# Editing a nanobody against bacterial integration host factor subunit beta

Target sequence: MKNKSDLVDLVSRRIEFLKKEDIDKGISEILVYISSTLSKGKRVEIRGFGSLSLRPRSSRIGRNPKTGTSIVINKKYHPYFRASKSLKRKLNS

Starting nanobody, numbered sequentially along its chain: QLQLVESGGGLVQAGGSMRLSCAASRNAIFLIMGWHRQAPGKQRELVAKIIGSSTDYADSVKGRFTISRDNTKNTVYLQMNSLKVEDTAVYYCAAFDFLGIELYWGQGTQVTVSS

Predicted starting complex, target first:
């Protein structure tokens, strides 16, 4: 399994002038950028890798047990990833 | 390939100001970028770096140089004020690309500070 600290270590070995703390902070800012962009309903494109967007989960029609009337049960959004052509080629070669 | 295009160098009088630009060919938010310089007969040294919103500077330029980024233009700037003769060097833009896990360098731009 690879995690954030593994990426920090890799970058620090490649770029001697960057401290691990600075690399960690930079990665965190990228993640915040992605999450904040998605939360605004906007898409994130990562060239050569793929795109991230929000897709609504199906709201379903439930029934109010007290009145018998139809109600909408919790609309939810989920992140959706679409791989780029280049990533698909790499995975299937 | 990531391409870095530097501009803004030239001749300037001591005490003057100059702004260097480095445009990246792709989205800068996924890049760690910085400026290095190499004076004649010396090794290349870090001048300034920008990682997300964090900036850091060599002691010799603190208070005089400012690094900034415009993500809409994929461009990093180095504003150089109160220039000294010892700031004379070739200035190189550097960028680390998280997607390729690779370090890229620009061609360099000459900055010459005359007394």
């Amino acid at each position: 399994m690879k995690n954030k600290s593994d990426l920090v270590d890799l970058v620090s070995r490649r770029i001697e002038f960057l401290k691990k703390e600075d690399i960690d902070k930079g990665i965190s800012e990228i993640l915040v950028y992605i999450s904040s962009t998605l939360s605004k309903g906007k898409r994130v494109e990562i060239r050569g890798f793929g795109s991230l967007s929000l897709r609504p989960r199906s709201s379903r029609i439930g029934r109010n047990p007290k009145t018998g009337t139809s109600i909408v049960i919790n609309k939810k959004y989920h992140p959706y990833f679409r791989a780029s052509k280049s990533l698909k080629r790499k995975l299937n070669s | 390939q990531l391409q870095l295009v530097e501009s803004g160098g030239g001749l300037v009088q001591a005490g003057g100001s100059m702004r260097l630009s480095c445009a990246a060919s792709r989205n800068a938010i996924f890049l760690i970028m910085g400026w290095h310089r190499q004076a004649p007969g010396k090794q290349r040294e870090l001048v300034a770096k920008i990682i997300g919103s964090s900036t850091d500077y060599a002691d010799s330029v603190k208070g005089r140089f400012t690094i900034s980024r415009d993500n809409t233009k994929n461009t990093v700037y180095l504003q150089m004020n109160s220039l000294k003769v010892e700031d004379t060097a070739v200035y190189y833009c550097a960028a680390f690309d998280f997607l390729g896990i690779e370090l890229y360098w620009g061609q360099g731009t000459q900055v010459t500070v005359s007394s």

Every structure and binding outcome here was computed, and none was measured.

## I to Y at position 51, I to H at position 101

In the starting design, the first baseline, binder I51 rested against target D22, while binder I101 touched target L10 and R14 and made a backbone hydrogen bond to R14. The substitutions reduced predicted affinity. The mutant could not be placed reliably on the target, leaving the cause open.

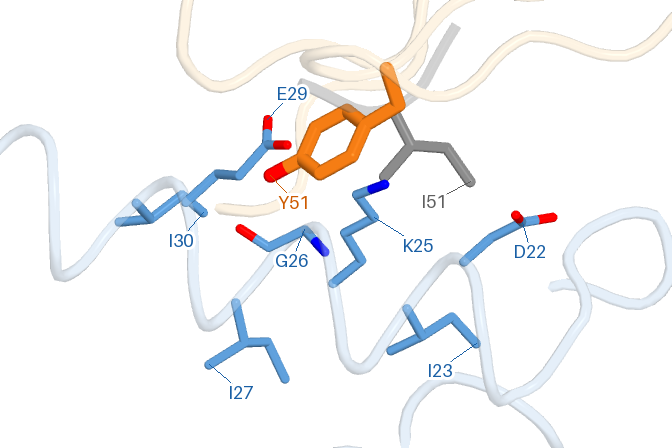
I to Y at position 51 near target D22 and G26, with the old side chain gray, the new one orange and target residues blue. Each close-up shows one of several predicted models, with close polar atoms joined by dashes; the text goes by what most predictions agree on, which may be fewer bonds.

## S to R at position 53, F to H at position 98, L to V at position 99

Binder S53 hydrogen-bonded to target E29, binder F98 covered target V11, I27 and I30, and binder L99 met target I46. These edits weakened predicted affinity. No dependable pose emerged, but polar histidine and shorter valine may have covered that hydrophobic surface poorly.

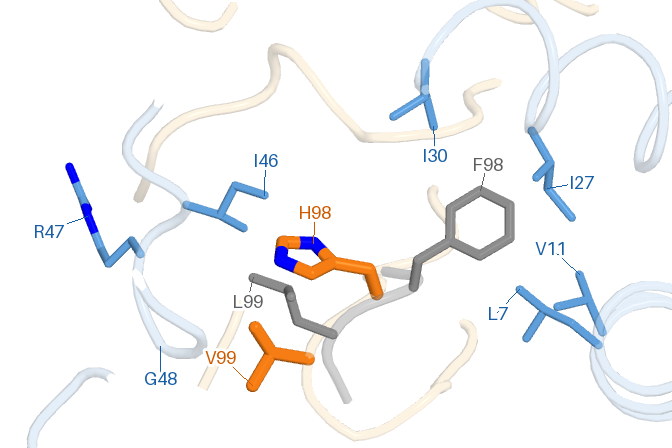
F to H at position 98 and L to V at position 99, near target I27, I30 and I46.

## R to I at position 26, K to S at position 49, F to T at position 98

Binder R26 grazed target R47, binder K49 touched target L18 and formed a salt bridge with D22, and binder F98 covered the hydrophobic patch. This mutant was predicted to bind more loosely. Its placement was uncertain, though losing the charge pair or the aromatic ring could have mattered.

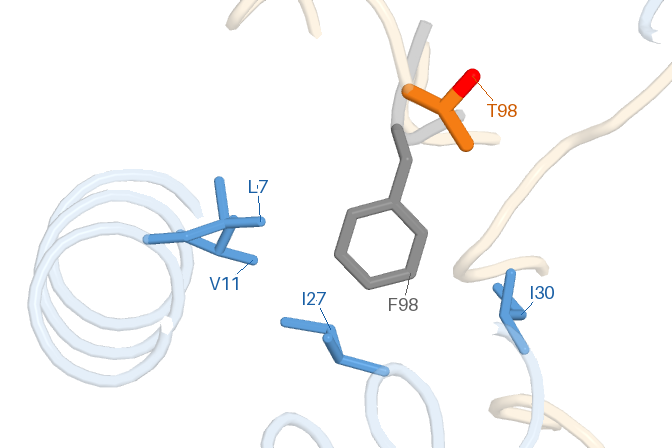
F to T at position 98, near target V11, I27 and I30.

## E to T at position 102

Binder E102, in CDR3, had no lasting target contact. Modelled binding was on par with the baseline. Threonine found no steady partner either. Binder S53 lost its bond to target E29 and binder F98 left target V11, at no evident cost.

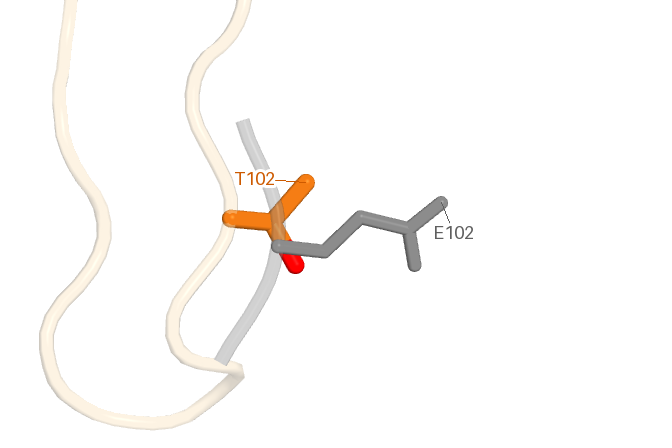
E to T at position 102, with no target residue close enough to draw.

## S to Y at position 54

Binder S54, in CDR2, only brushed target K25. For this mutant, the predicted association matched the baseline. Tyrosine lay more fully against K25, suggesting that added contact need not bring added affinity.

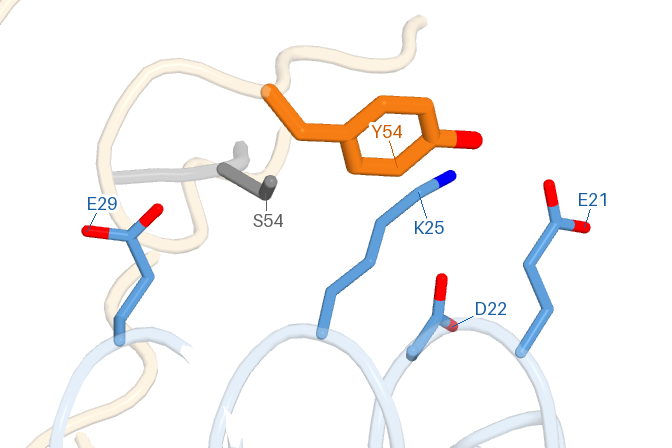
S to Y at position 54, near target K25.

## G to S at position 52, E to D at position 102

Binder G52 scarcely reached target E29, and binder E102 lacked a steady partner. Following these edits, computed binding was essentially unaltered. The serine hydrogen-bonded to target E29 and the aspartate grazed target R14. Binder S53 lost its own bond to E29, so one bond may simply have replaced another.

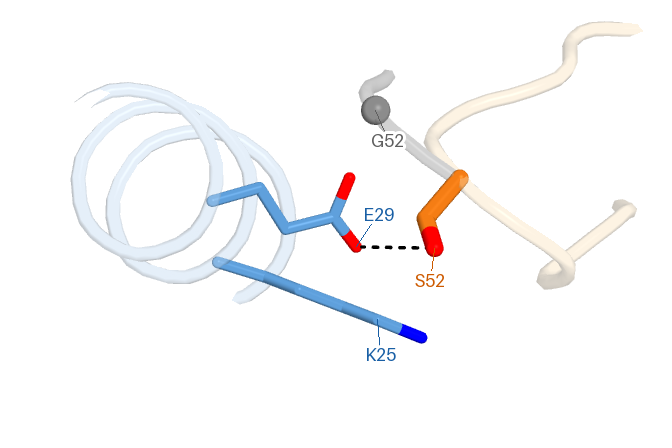
G to S at position 52, near target K25 and E29.

## I to L at position 51, F to A at position 96, I to E at position 101

Binder I51 met target D22, binder F96 covered target V11 and I15, and binder I101 touched target L10 and R14. The substitutions lowered predicted affinity. The pose was unresolved, but removing a ring and introducing charge beside a hydrophobic surface were plausible causes.

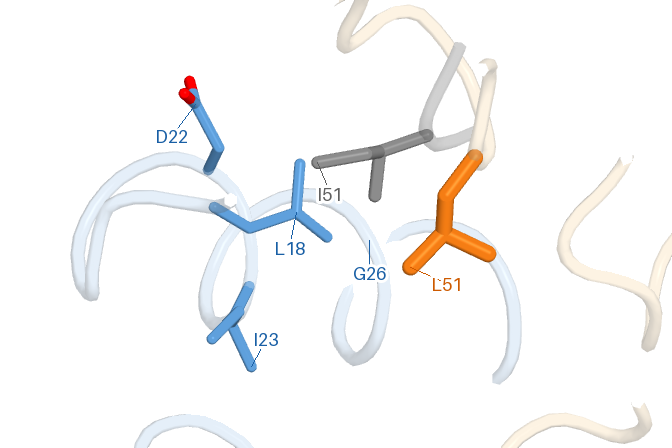
I to L at position 51, near target L18 and D22.

## F to R at position 30, K to N at position 49, I to L at position 51

Binder F30 leaned on target I30 and I46, while binder K49 and I51 both engaged target D22. The edits weakened modelled affinity, and no trustworthy pose resulted. Asparagine could not have kept lysine's salt bridge, although that loss was not tested alone.

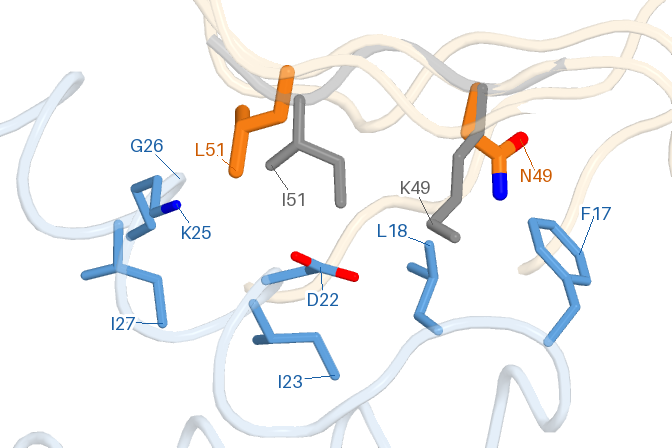
I to L at position 51 and K to N at position 49, laid onto the baseline pose near target L18 and D22.

## F to L at position 30, S to Q at position 53

Binder F30 touched target I30 and I46, and binder S53 bonded to target E29. This mutant was predicted to bind about as tightly as the baseline. Its placement was doubtful, so contacts could not explain the tie.

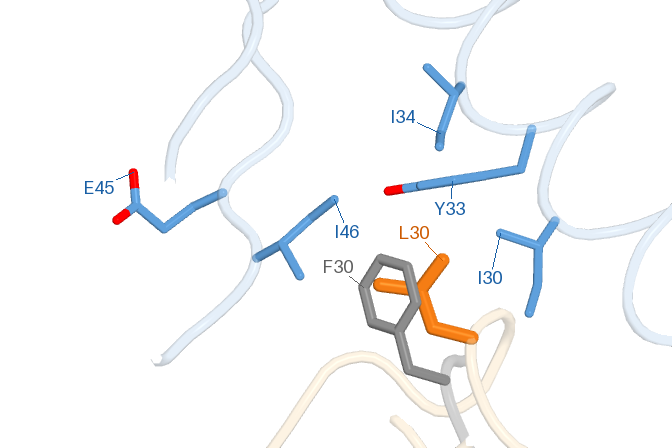
F to L at position 30, near target I30, Y33 and I46.

## S to A at position 53

This edit removed the hydroxyl of binder S53, a hydrogen-bond partner of target E29. Computed binding was comparable to the baseline. Alanine only skimmed E29, implying that the bond had contributed little.

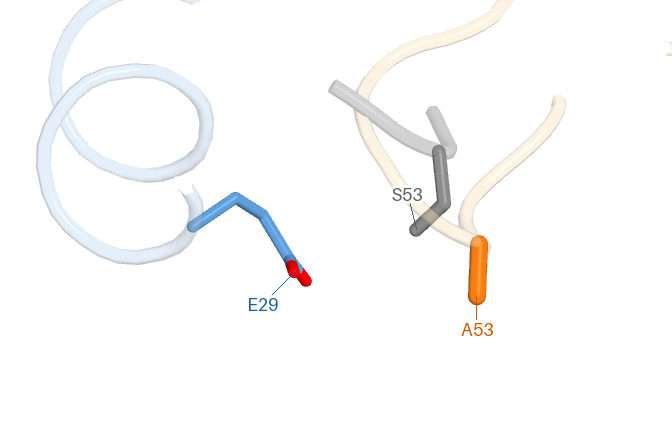
S to A at position 53, beside target E29.

## L to I at position 103

Binder L103, in CDR3, lightly touched target I15. The predicted association was on par with the baseline. Isoleucine settled against target I15 and F17, but losses elsewhere, including the backbone bond from binder I101 to target R14, may have offset that.

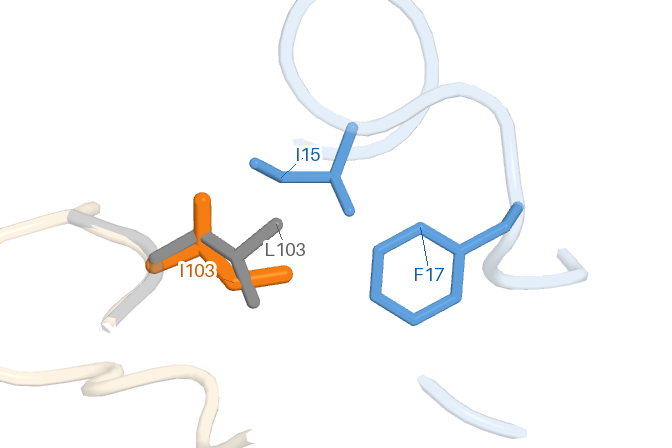
L to I at position 103 near target I15 and F17, with the old binder laid onto the new pose.

## I to V at position 29, F to Y at position 30, I to R at position 51

Binder I29 touched target Y33, binder F30 met target I30 and I46, and binder I51 adjoined target D22. Following these edits, predicted binding was reduced. Arginine could in principle pair with D22, but there was no reliable pose to show this or to explain the decline.

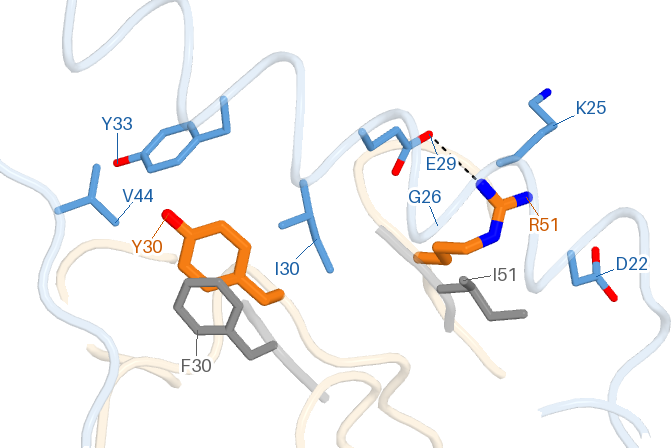
I to R at position 51 and F to Y at position 30, near target D22, I30 and Y33.

## F to H at position 30, I to L at position 51, I to Y at position 101

Binder F30 and I101 contacted hydrophobic residues, including target I30 and L10 respectively, and binder I51 met target D22. The substitutions reduced computed affinity. The pose was unclear, though more polar rings may have suited those nonpolar partners less well.

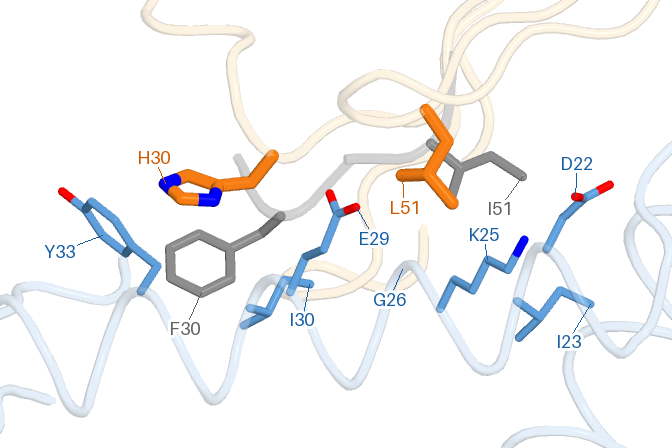
I to L at position 51 and F to H at position 30, near target D22, I30 and Y33.

## F to W at position 98

Binder F98 spanned target V11, I27 and I30. The edit left predicted affinity about where it was. Tryptophan retained only I30 of those partners, so a larger ring seemed tolerable without being useful. The starting design remained the baseline.

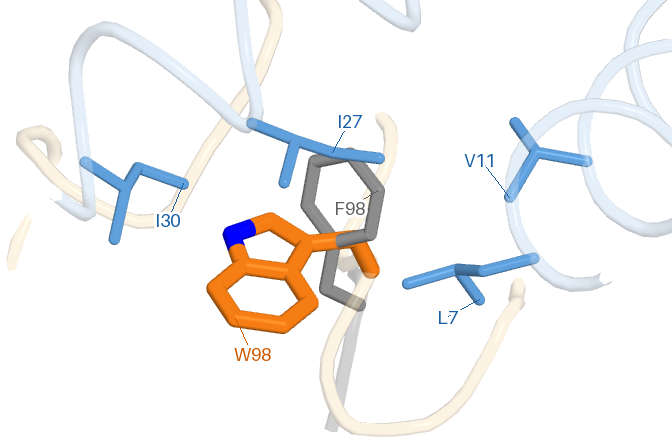
F to W at position 98, near target V11, I27 and I30.

## L to F at position 99

Binder L99, in CDR3, rested on I46 in a target strand. This mutant was predicted to bind more tightly and became the baseline. Phenylalanine kept I46 and also reached target I30 and F49, while binder F30 gained target Y33 and V44. Although a few contacts elsewhere lapsed, the larger ring probably filled the hydrophobic space between helix and strand better.

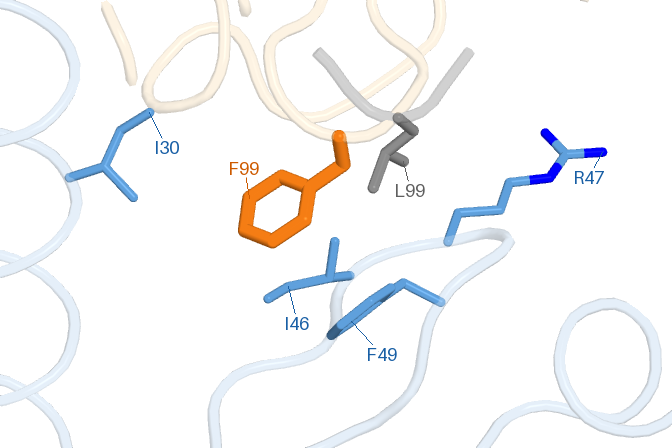
L to F at position 99, near target I30, I46 and F49.

## I to V at position 29, I to Y at position 32, I to M at position 101

In the new baseline, binder I29 touched target Y33, binder I32 touched target L18, and binder I101 retained only its backbone bond to target R14. The mutant's modelled binding was far stronger, and all three edits were carried forward.

The pose shifted. Valine met target I30, tyrosine covered target loop residues F17 and L18, and methionine reached target L10 and V11 while keeping the backbone bond. Binder L31 settled onto target G26, I27 and I30 as binder F30 withdrew from target I30, Y33 and V44. A broad ring and a flexible nonpolar chain may have fitted the loop and helix better, but no single edit could be credited.

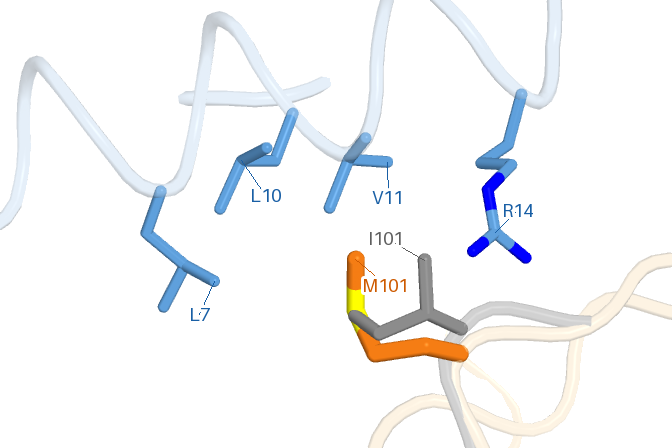
I to M at position 101, near target L10, V11 and R14.

## L to W at position 31

Binder L31, in CDR1, now lay against G26, I27 and I30 on a target helix. The edit weakened predicted affinity and was dropped. Tryptophan added target V11 and I23 and a hydrogen bond to the G26 backbone, but lost I27. Binder R26 and V29 also left target R47 and I30, respectively, suggesting that the bulky ring displaced its own loop.

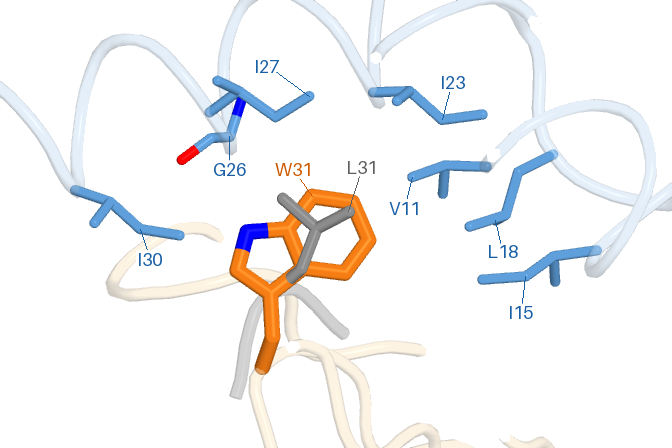
L to W at position 31, near target I23, G26 and I30.

## V to I at position 29, G to R at position 52

Binder V29 touched target I30, and binder G52 hardly met target E29. For this mutant, the predicted association was favored over the baseline, and both edits were kept. The restored isoleucine spanned target I30 and Y33, arginine lay along target G26, E29 and I30, and binder F99 gained target I34. Longer side chains probably covered the helix more fully, though their contributions were not separated. Arginine's charge may have suited the acidic neighborhood, but it formed no salt bridge.

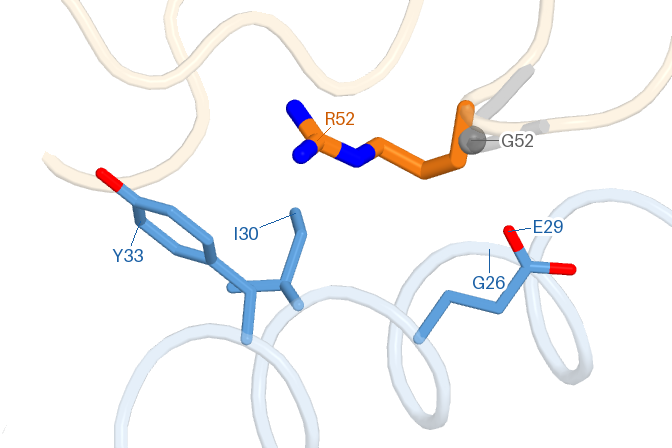
G to R at position 52, near target G26, E29 and I30.

## L to I at position 31, Y to N at position 32

Binder L31 fitted against target G26, I27 and I30, and binder Y32 covered target F17 and L18. Following these edits, predicted binding was greatly reduced, and the baseline stood. No credible pose emerged. Small, polar asparagine may have left the hydrophobic loop uncovered, or isoleucine's branch near the backbone may have fitted the helix poorly.

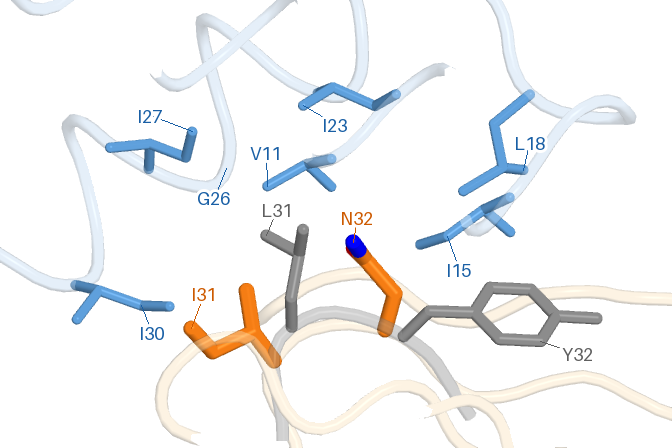
L to I at position 31 and Y to N at position 32, laid onto the baseline pose near target L18, G26 and I27.

## The final design and what the predictions favored

The best design overall: QLQLVESGGGLVQAGGSMRLSCAASRNAIFLYMGWHRQAPGKQRELVAKIIRSSTDYADSVKGRFTISRDNTKNTVYLQMNSLKVEDTAVYYCAAFDFFGMELYWGQGTQVTVSS

It differed from the start by Y32, R52, F99 and M101 and was predicted to bind far better, with moderate confidence in its modelled interface.

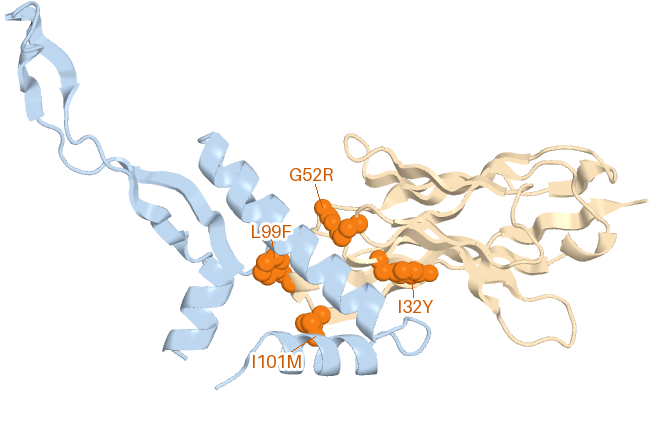
The final complex, with the target pale blue, the binder pale orange and side chains differing from the start as orange spheres.

The predictions favored broad hydrophobic coverage. In CDR3, aromatic binder residues at 96, 98 and 99 covered target V11, I15, I27, I30, I34 and I46, with flexible binder M101 beside target L10. Only phenylalanine at 99 was shown to help as a lone edit. In CDR1, the preferred combination put isoleucine at 29 and leucine at 31 against the target helix, and tyrosine at 32 over target F17 and L18.

Polar binder residues complemented the target's charges: K49 paired with target D22, R52 and S53 met target E29, and binder E102 paired with target R14. However, single edits at binder positions 53, 54, 102 and 103 made little predicted difference in the starting design.

The predictions disfavored tryptophan at binder position 31. They also disfavored mutants that removed binder K49 or put small or polar residues in place of the rings at 32, 96 or 98, although those edits always came with others.